How does a small protein take hold of a surface where greasy patches lie among positive charges? This site on pyridoxamine 5'-phosphate oxidase from Alphaproteobacteria mixes leucine, valine and aromatic rings with lysine and arginine, so a partner has to cover the hydrocarbon without stranding polar groups away from water. All structures and outcomes here are computed predictions, untested by experiment.

The target sequence is: MKNPFKKFDNWFAYAKKKCAEDHTAFALATIDSKSQPHCRVVLLKKITKDGFVFFTNLNSNKGKHFLKNNKLAMCFYWHSIDRQIRIIGKGTLIKRKQSDKYFSTRLRGSQIGAWASDQSTNLKSRDQLVKKVDFYKKKYEGKKVPRPDYWQGIKIIPDEFEFWRQGKFRLHNRKLFYLESNSWKLKKLSP

The starting design, a 64-residue minibinder, is: DEYEEYFFPETPKSLLWNLLVDFGYLPSYPRYSREDKRELERLAERIQRGDFDAFSEFFDVLMR

The two are predicted to dock like this:
């Protein structure tokens, strides 16, 4: 099979059924302005025909990195089923209307949480977080909670997939798909 | 609408994970005991039902 999106869908469905951990969680790699890589876990929210969507606060470190350098990497590590999927690609913002539609489907507690949270990394006291929740709870009381302008979806458009799984006698199976002249090529990698 | 049809539905596990990620915590990080994780799940469910007083207790568990 030469379509890595179909293979991804098959592995993702398998992970949904068998994986003990949250199968949507992946490590996201970003590059800062000094070419230093950074990594953290985010949650996959959508698979499209050409990409993978997650949401973030663009004022966070990962958001600031992305706005300066759109090269991204993803690693799904499903340790309970001995599988990994590694993806290299570039990010692009989804349309604001798409982000609005997703945000409107979140329950009100999650919407207030998105306003009250500060992913720009400063350590917050408990009292500061409680005050932020109370502020936004009151601000939007009796109203629909709008999406924060900085809270947006990013679609990662892949140009490489690596599928890794535990093989017999610890001989790992590694398959690399890479994009060449708008066609997906496949090669097997050494363990 | 097509966007809503393509987004993964929320589950009780994803409710907790959405809050953890939004507040900058690592959902897969194993520093929480099994008891603490269950308590966080119950508190996340209260928050999702609109009991926002549960945020205070939620932060208490996160910051243990």
């Amino acid at each position: 099979m030469k379509n890595p999106f179909k293979k991804f869908d098959n592995w993702f469905a398998y992970a949904k059924k068998k994986c003990a951990e949250d199968h949507t969680a992946f490590a996201l790699a970003t590059i800062d302005s000094k070419s230093q890589p950074h990594c953290r876990v985010v949650l996959l929210k959508k698979i499209t025909k050409d990409g993978f969507v997650f949401f973030t606060n663009l004022n966070s470190n990962k958001g600031k990195h992305f706005l300066k350098n759109n090269k991204l990497a993803m690693c799904f590590y499903w340790h309970s089923i001995d599988r990994q999927i590694r993806i290299i690609g570039k990010g692009t913002l989804i349309k604001r209307k798409q982000s609005d539609k997703y945000f409107s489907t979140r329950l009100r507690g999650s919407q207030i949480g998105a306003w009250a949270s500060d992913q720009s990394t400063n350590l917050k006291s408990r009292d500061q977080l409680v005050k932020k929740v109370d502020f936004y709870k009151k601000k939007y009381e009796g109203k629909k909670v709008p999406r924060p302008d900085y809270w947006q979806g990013i679609k990662i458009i892949p140009d490489e997939f690596e599928f890794w799984r535990q093989g017999k006698f610890r001989l790992h199976n590694r398959k690399l798909f890479y994009l060449e002249s708008n066609s997906w090529k496949l090669k097997k990698l050494s363990p | 609408d097509e966007y809503e049809e393509y987004f993964f539905p929320e589950t009780p596990k994803s409710l907790l994970w959405n809050l953890l990620v939004d507040f900058g915590y690592l959902p897969s990080y194993p520093r929480y005991s099994r008891e603490d994780k269950r308590e966080l799940e119950r508190l996340a469910e209260r928050i999702q039902r609109g009991d926002f007083d549960a945020f205070s207790e939620f932060f208490d568990v996160l910051m243990r």

At the start, the binder's opening loop lies along the target strand carrying Lys45. Its first helix reaches target Leu43, Arg106 and Ala116, and its fourth lies against the target helix bearing Arg126 and Val133. Each round makes substitutions in the current lead, initially this design, and they carry forward only if predicted binding is stronger.

What does F8M+I47D do? Predicted binding stays about the same. In the opening loop, Met8 keeps the phenylalanine's contacts with target Phe12 and Leu44 through Ile47, along with its backbone hydrogen bond to Lys45, so a flexible hydrophobic chain seems able to replace the ring. In the third helix, binder Asp47 hydrogen-bonds to the backbone of target Gly109, which the isoleucine rests against.

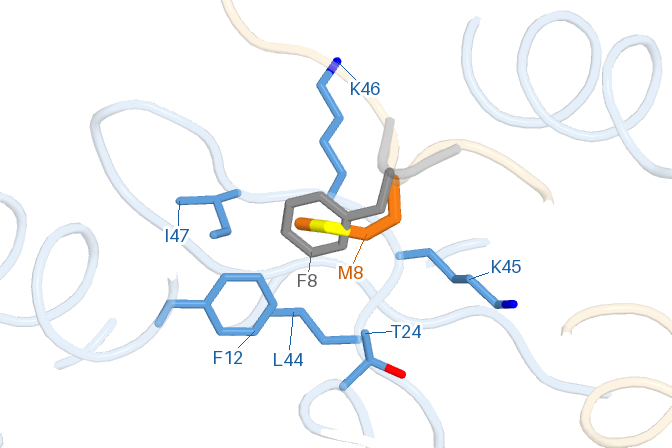
F8M is shown beside target Phe12, Leu44 and Lys45, with the old side chain gray, the new one orange and target residues blue. In every panel, a dashed line is a polar contact in that particular model; the description keeps to bonds found in a majority of the models.

How does F8T+F23D fare? Predicted binding is weaker, and the binder cannot be placed reliably on the target. Threonine is much smaller than binder Phe8, while aspartate puts a charge where Phe23, in the first helix, covers target Gly113, Ala116, Ser117 and Leu129. Lost hydrophobic burial is a likely cause, though either substitution could be responsible.

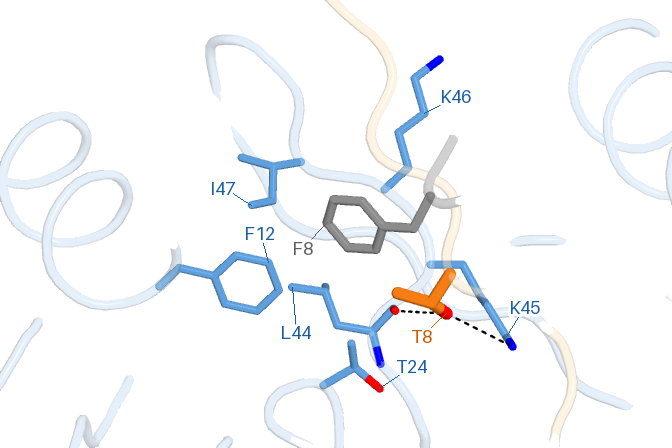
F8T is shown with target Phe12, Thr24 and Leu44 through Ile47.

What follows from K13R+W17R+N18D, all in the first helix? There is little change in predicted binding. Binder Arg17 keeps the tryptophan's contact with target Asp22 and adds a salt bridge. Binder Asp18 exchanges a hydrogen bond to target Lys45 for salt bridges with Lys45 and Arg106, while position 13 has no lasting contact either way. The new ion pairs may only repay the cost of taking charges out of water.

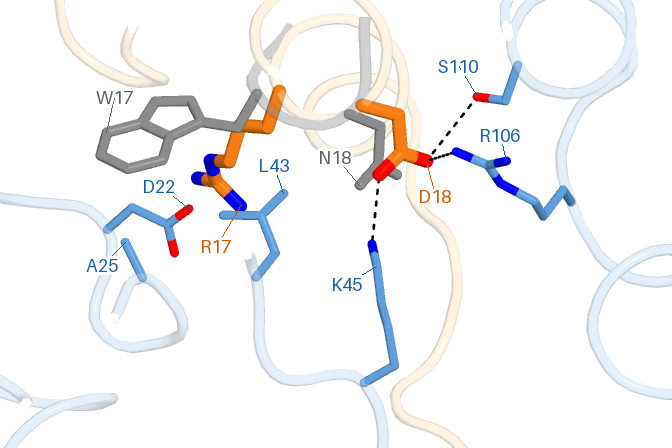
N18D and W17R appear with target Asp22, Lys45 and Arg106.

And F52L+D60E, in the fourth helix? Predicted binding holds roughly level. Binder Leu52 still meets target Lys137 but gives up the ring's contacts with Arg108, Gly109 and Ile112. Binder Glu60 only grazes target Arg126, losing the aspartate's salt bridge. A new bridge from binder Asp53 to target Lys137 may compensate, or the lost contacts may be worth little.

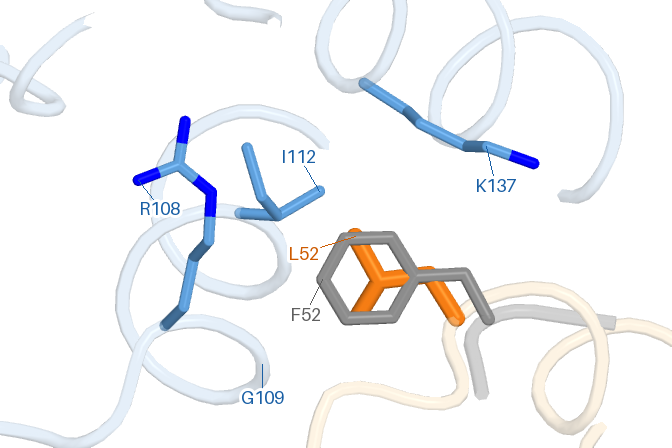
F52L is drawn with target Arg108, Gly109, Ile112 and Lys137.

What is the effect of F7Y+D53S? It leaves predicted binding much as it is. In the loop, binder Tyr7 sits against target Lys45, Lys46, Phe55 and Tyr102 just as phenylalanine does, suggesting room for the hydroxyl. Binder position 53 loses only a glancing contact with target Lys137.

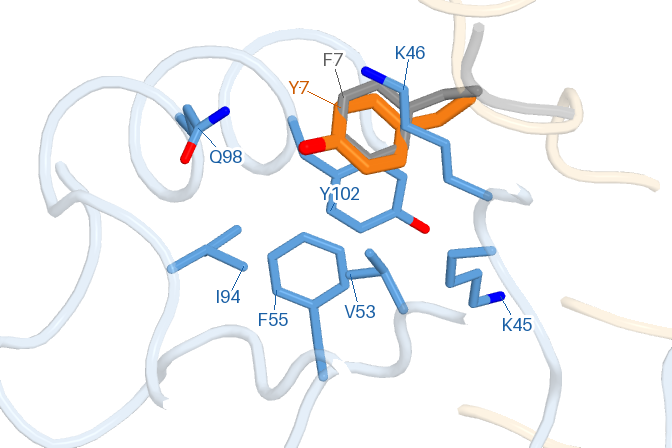
F7Y is shown among target Lys45, Lys46, Phe55 and Tyr102.

Where does Y3F+F7I+V21L take the design? Predicted binding is about unchanged. Binder Phe3 settles against target Phe5 and Lys49, whereas tyrosine only brushes Lys46, and binder Tyr6 gains a backbone hydrogen bond with target Ile47. These gains may offset binder Ile7 losing target Lys45 and Phe55. Binder Leu21 keeps the valine's contact with target Leu43.

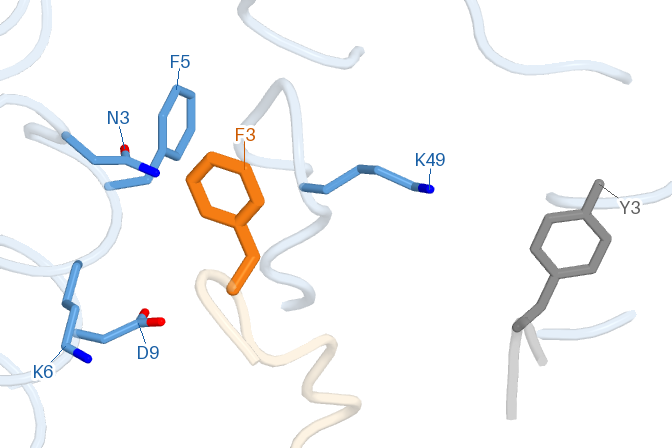
Y3F appears near target Phe5 and Lys49, with the old binder laid onto the new pose.

What happens with Y3Q+F23S? Binding is predicted to be weaker, with no dependable placement of the binder. Its Tyr3 has little contact to lose, whereas serine removes the Phe23 ring from target Gly113 and Ala116. Such small residues leave a shallow surface suited to a flat ring. Together with the second round, this points toward Phe23, although neither round changes it alone.

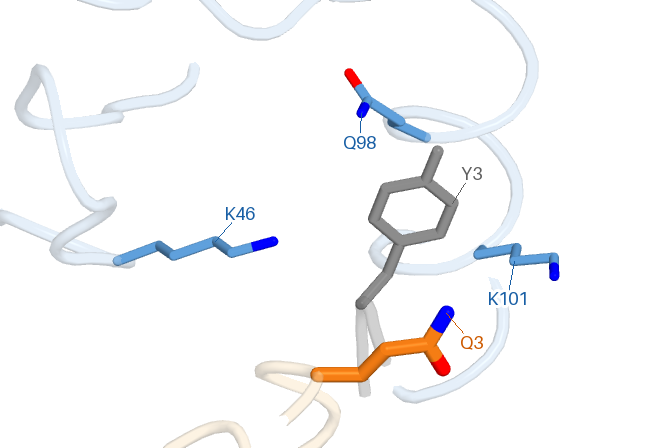
Y3Q is drawn with target Lys46, Gln98 and Lys101, with the variant laid onto the earlier design's pose.

How does the design respond to L15M+W17M? Predicted binding is stronger, and this becomes the current lead. In the first helix, binder Met15 keeps the leucine's contact with target Leu107 and also reaches Gly109, while Met17 takes over from tryptophan against target Asp22. Unbranched, flexible methionine may fit these surfaces more easily, but the contacts change little and the credit belongs to the pair.

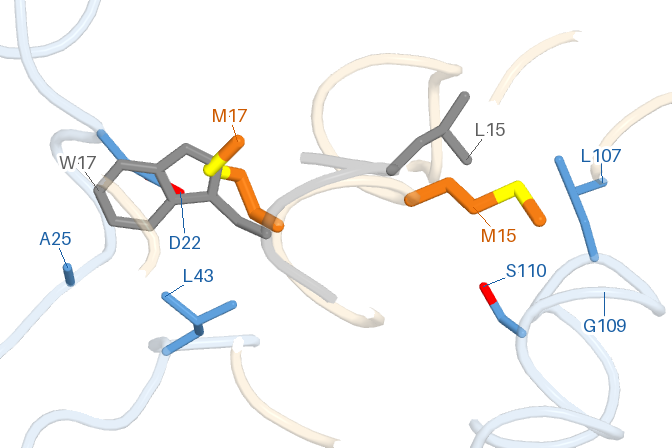
L15M and W17M are shown with target Asp22, Leu107 and Gly109.

What comes of M15Q+F55L? The result is weaker predicted binding and an uncertain arrangement of the complex. Glutamine brings a polar amide to where binder Met15 meets target Leu107 and Gly109, and leucine removes the fourth-helix ring that lies on target Val133. Either change could undermine hydrophobic packing.

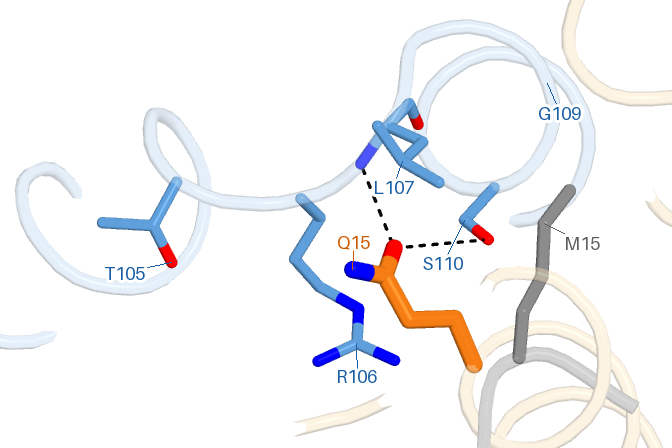
M15Q appears beside target Arg106, Leu107 and Gly109.

What about M15L+M63R? Predicted binding hardly moves. Near the binder's end, Arg63 keeps the methionine's contact with target Arg126 and adds a hydrogen bond to the backbone of Lys124, while binder Asp22 loses its backbone hydrogen bonds to target Ser117 and Gln119. Binder Leu15 now touches both Leu107 and Gly109 of the target, so that reach is not unique to methionine.

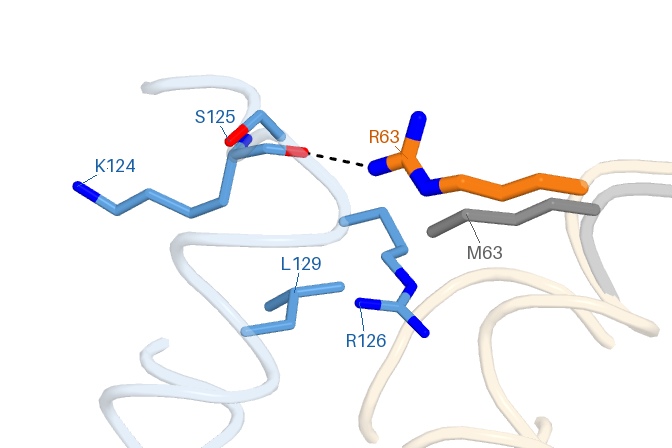
M63R is drawn with target Lys124, Ser125, Arg126 and Leu129.

How does I47M+F52S compare? It roughly matches the current lead in predicted binding. Binder Met47 lets go of target Gly109, and Ser52 replaces the ring's packing with a backbone hydrogen bond to target Lys137. Binder Phe55 picks up Gly109, perhaps covering the loss. As in the fourth round, the ring at binder position 52 looks dispensable.

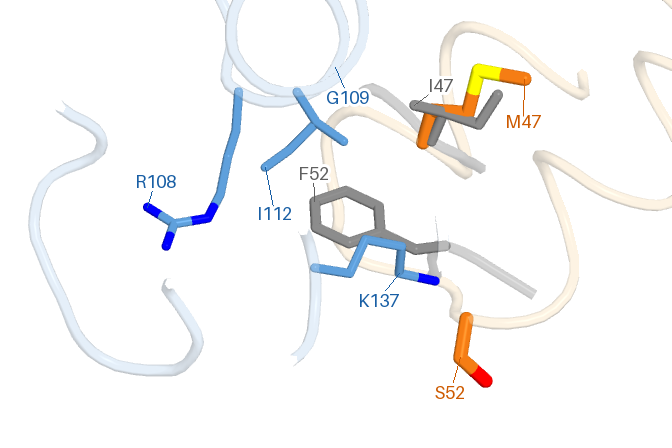
F52S and I47M are shown with target Arg108, Gly109, Ile112 and Lys137.

What does Y6D+V21Q bring? It gives stronger predicted binding, and both substitutions join the current lead. Binder Gln21 keeps the valine's contact with target Leu43, extends to Val42 and hydrogen-bonds to the Leu43 backbone, a natural partner for an amide. Binder Leu26 also gains contact with Leu43. Binder Asp6, like the tyrosine, only skims target Lys46, but its negative charge may suit that neighborhood, so either substitution could contribute.

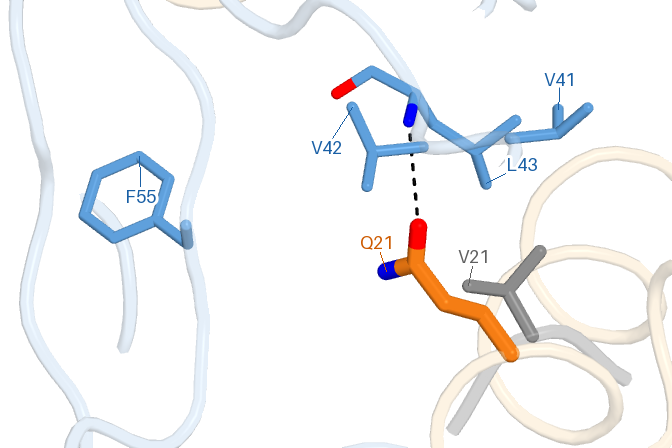
V21Q appears with target Val41, Val42, Leu43 and Phe55.

How does E5G+F23L turn out? Predicted binding is weaker. In the loop, binder Gly5 preserves the glutamate's backbone hydrogen bond to target Lys46. Binder Leu23, however, scarcely reaches target Gly113 and Ser117 and loses Ala116 and Leu129. Hydrophobic character alone seems insufficient without the ring's breadth, though glycine may also loosen the loop.

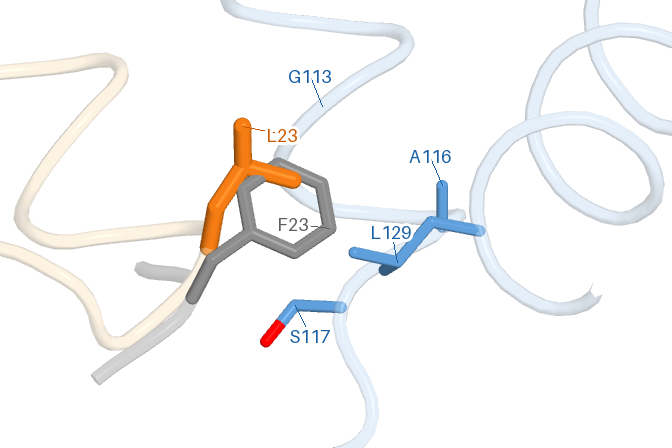
F23L is drawn with target Gly113, Ala116, Ser117 and Leu129.

What is the result of F7L+M15S+D53E? Predicted binding is far weaker. Binder Leu7 retains target Tyr102 but loses Lys45, Lys46 and Phe55. Binder Ser15 no longer reaches target Leu107 or Gly109, and Glu53 lacks the salt bridge that Asp53 makes with target Lys137 in the current lead. Loosening the loop and the first and fourth helices at once may explain the size of the drop.

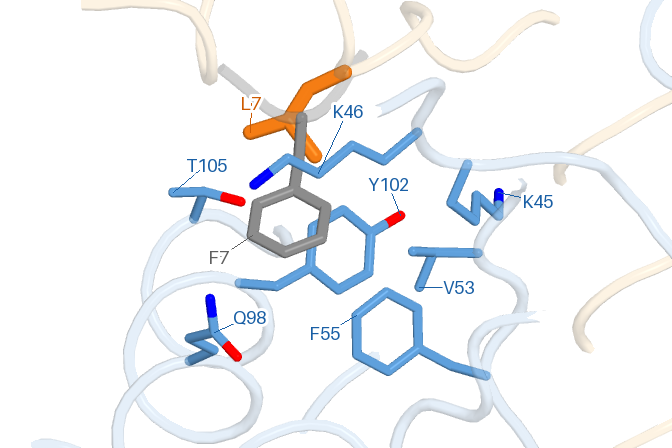
F7L is shown with target Lys45, Lys46, Phe55 and Tyr102.

And F7W+L26A? This pair makes predicted binding weaker. Binder Trp7 keeps the phenylalanine's partners and adds target Val53, but Ala26, in the second helix, loses the leucine's hold on target Val41 and Leu43. The hydrogen bond from binder Gln21 also shifts from the backbone of target Leu43 to that of Phe55. The uncovered hydrophobic patch is a plausible cause, as is displacement by the larger ring.

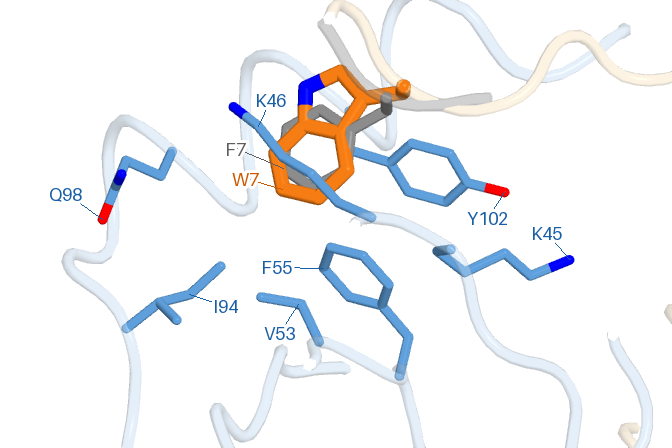
F7W appears among target Lys45, Lys46, Val53, Phe55 and Tyr102.

What happens under F7Y+D22E+Q48A? Binding is predicted to be stronger, and all three enter the current lead. In the first helix, binder Glu22 keeps the aspartate's salt bridge with target Arg106 and, in place of a backbone hydrogen bond to Ser117, bonds to Trp151 and the backbone of Ala114. Binder Glu10 also gains a bridge to Arg106. Binder Tyr7 keeps the same neighbors, and Ala48 largely withdraws from target Leu107. Glutamate's extra reach is the likeliest explanation, though it is not tested alone.

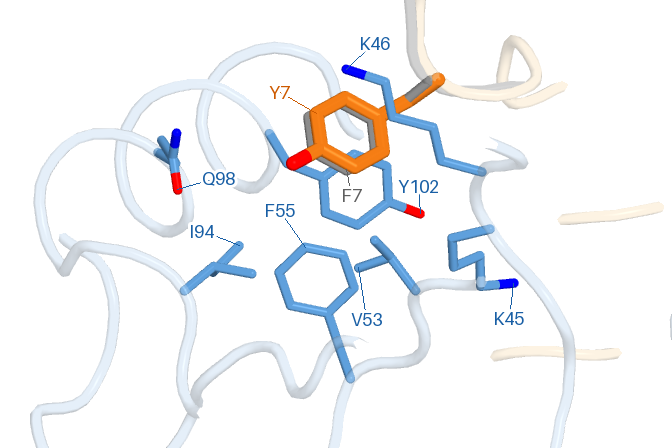
F7Y is drawn with target Lys45, Lys46, Phe55, Gln98 and Tyr102.

How does E4S+S56A do? Predicted binding comes out weaker. Binder Ala56 lacks the hydroxyl that bonds to target Arg126, and Ser4 removes a negative charge lying loosely near target Lys49. Binder Glu22 also trades its hydrogen bond to target Ala114 for bonds to Ser117. The Ser56 bond disappears without penalty in the first round, so its loss may not be the whole explanation.

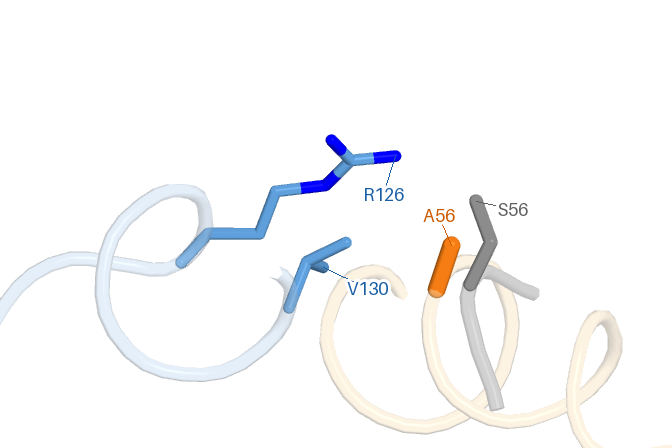
S56A is shown beside target Arg126 and Val130.

What does Y3L+Y29W do? Predicted binding remains about the same, so the current lead stands. Neither binder position has a lasting contact with the target before or after. Elsewhere, binder Glu22 gains a backbone hydrogen bond to target Gln119, and binder Met17 leaves target Asp22.

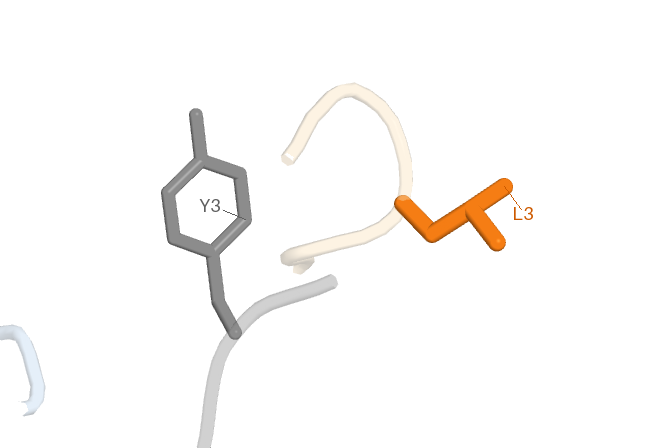
Y3L is shown with the old binder laid onto the new pose and no target residue close enough to draw.

The best design overall comes from the sixteenth round and carries Y6D+F7Y+L15M+W17M+V21Q+D22E+Q48A. Its predicted binding is far stronger than the starting design's, and its interface is modelled with confidence.

Its sequence is: DEYEEDYFPETPKSMLMNLLQEFGYLPSYPRYSREDKRELERLAERIARGDFDAFSEFFDVLMR

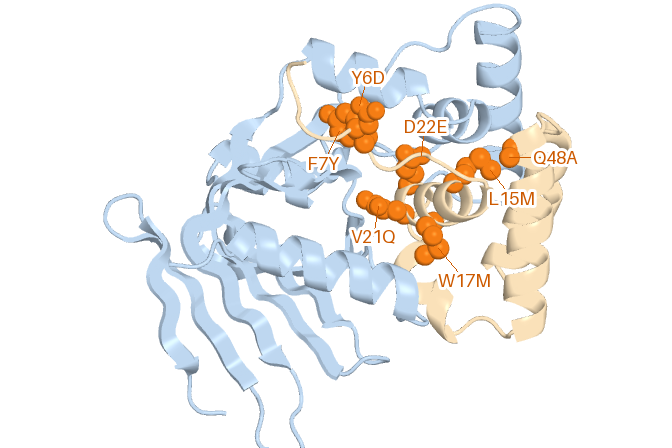
The whole final complex shows the target in pale blue and the binder in pale orange, with side chains that differ from the start as orange spheres.

What, then, does this target want from a binder? The predictions favor hydrophobic anchors spread across the site, most clearly binder Phe23 over target Gly113, Ala116 and Leu129. In the loop, they favor phenylalanine or tyrosine at position 7 and phenylalanine or methionine at 8, beside the target's Lys45 strand. Methionine or leucine at binder position 15 covers target Leu107, binder Leu26 covers target Val41 and Leu43, and binder Phe55 and Phe59 lie on target Val133, although Phe59 is never varied.

Around these anchors, the predictions favor polar side chains with suitable reach: binder Glu22 toward target Arg106, Ala114 and Trp151, binder Gln21 against target Leu43, and probably binder Ser56 toward target Arg126. Binder positions 3, 47 and 52 look permissive, and extra salt bridges do not reliably make predicted binding stronger. Since substitutions always come in groups, these preferences are inferences. The predictions argue most against replacing the ring at binder position 23, and more tentatively against polar side chains at 8 or 15 and trimming 26 to alanine.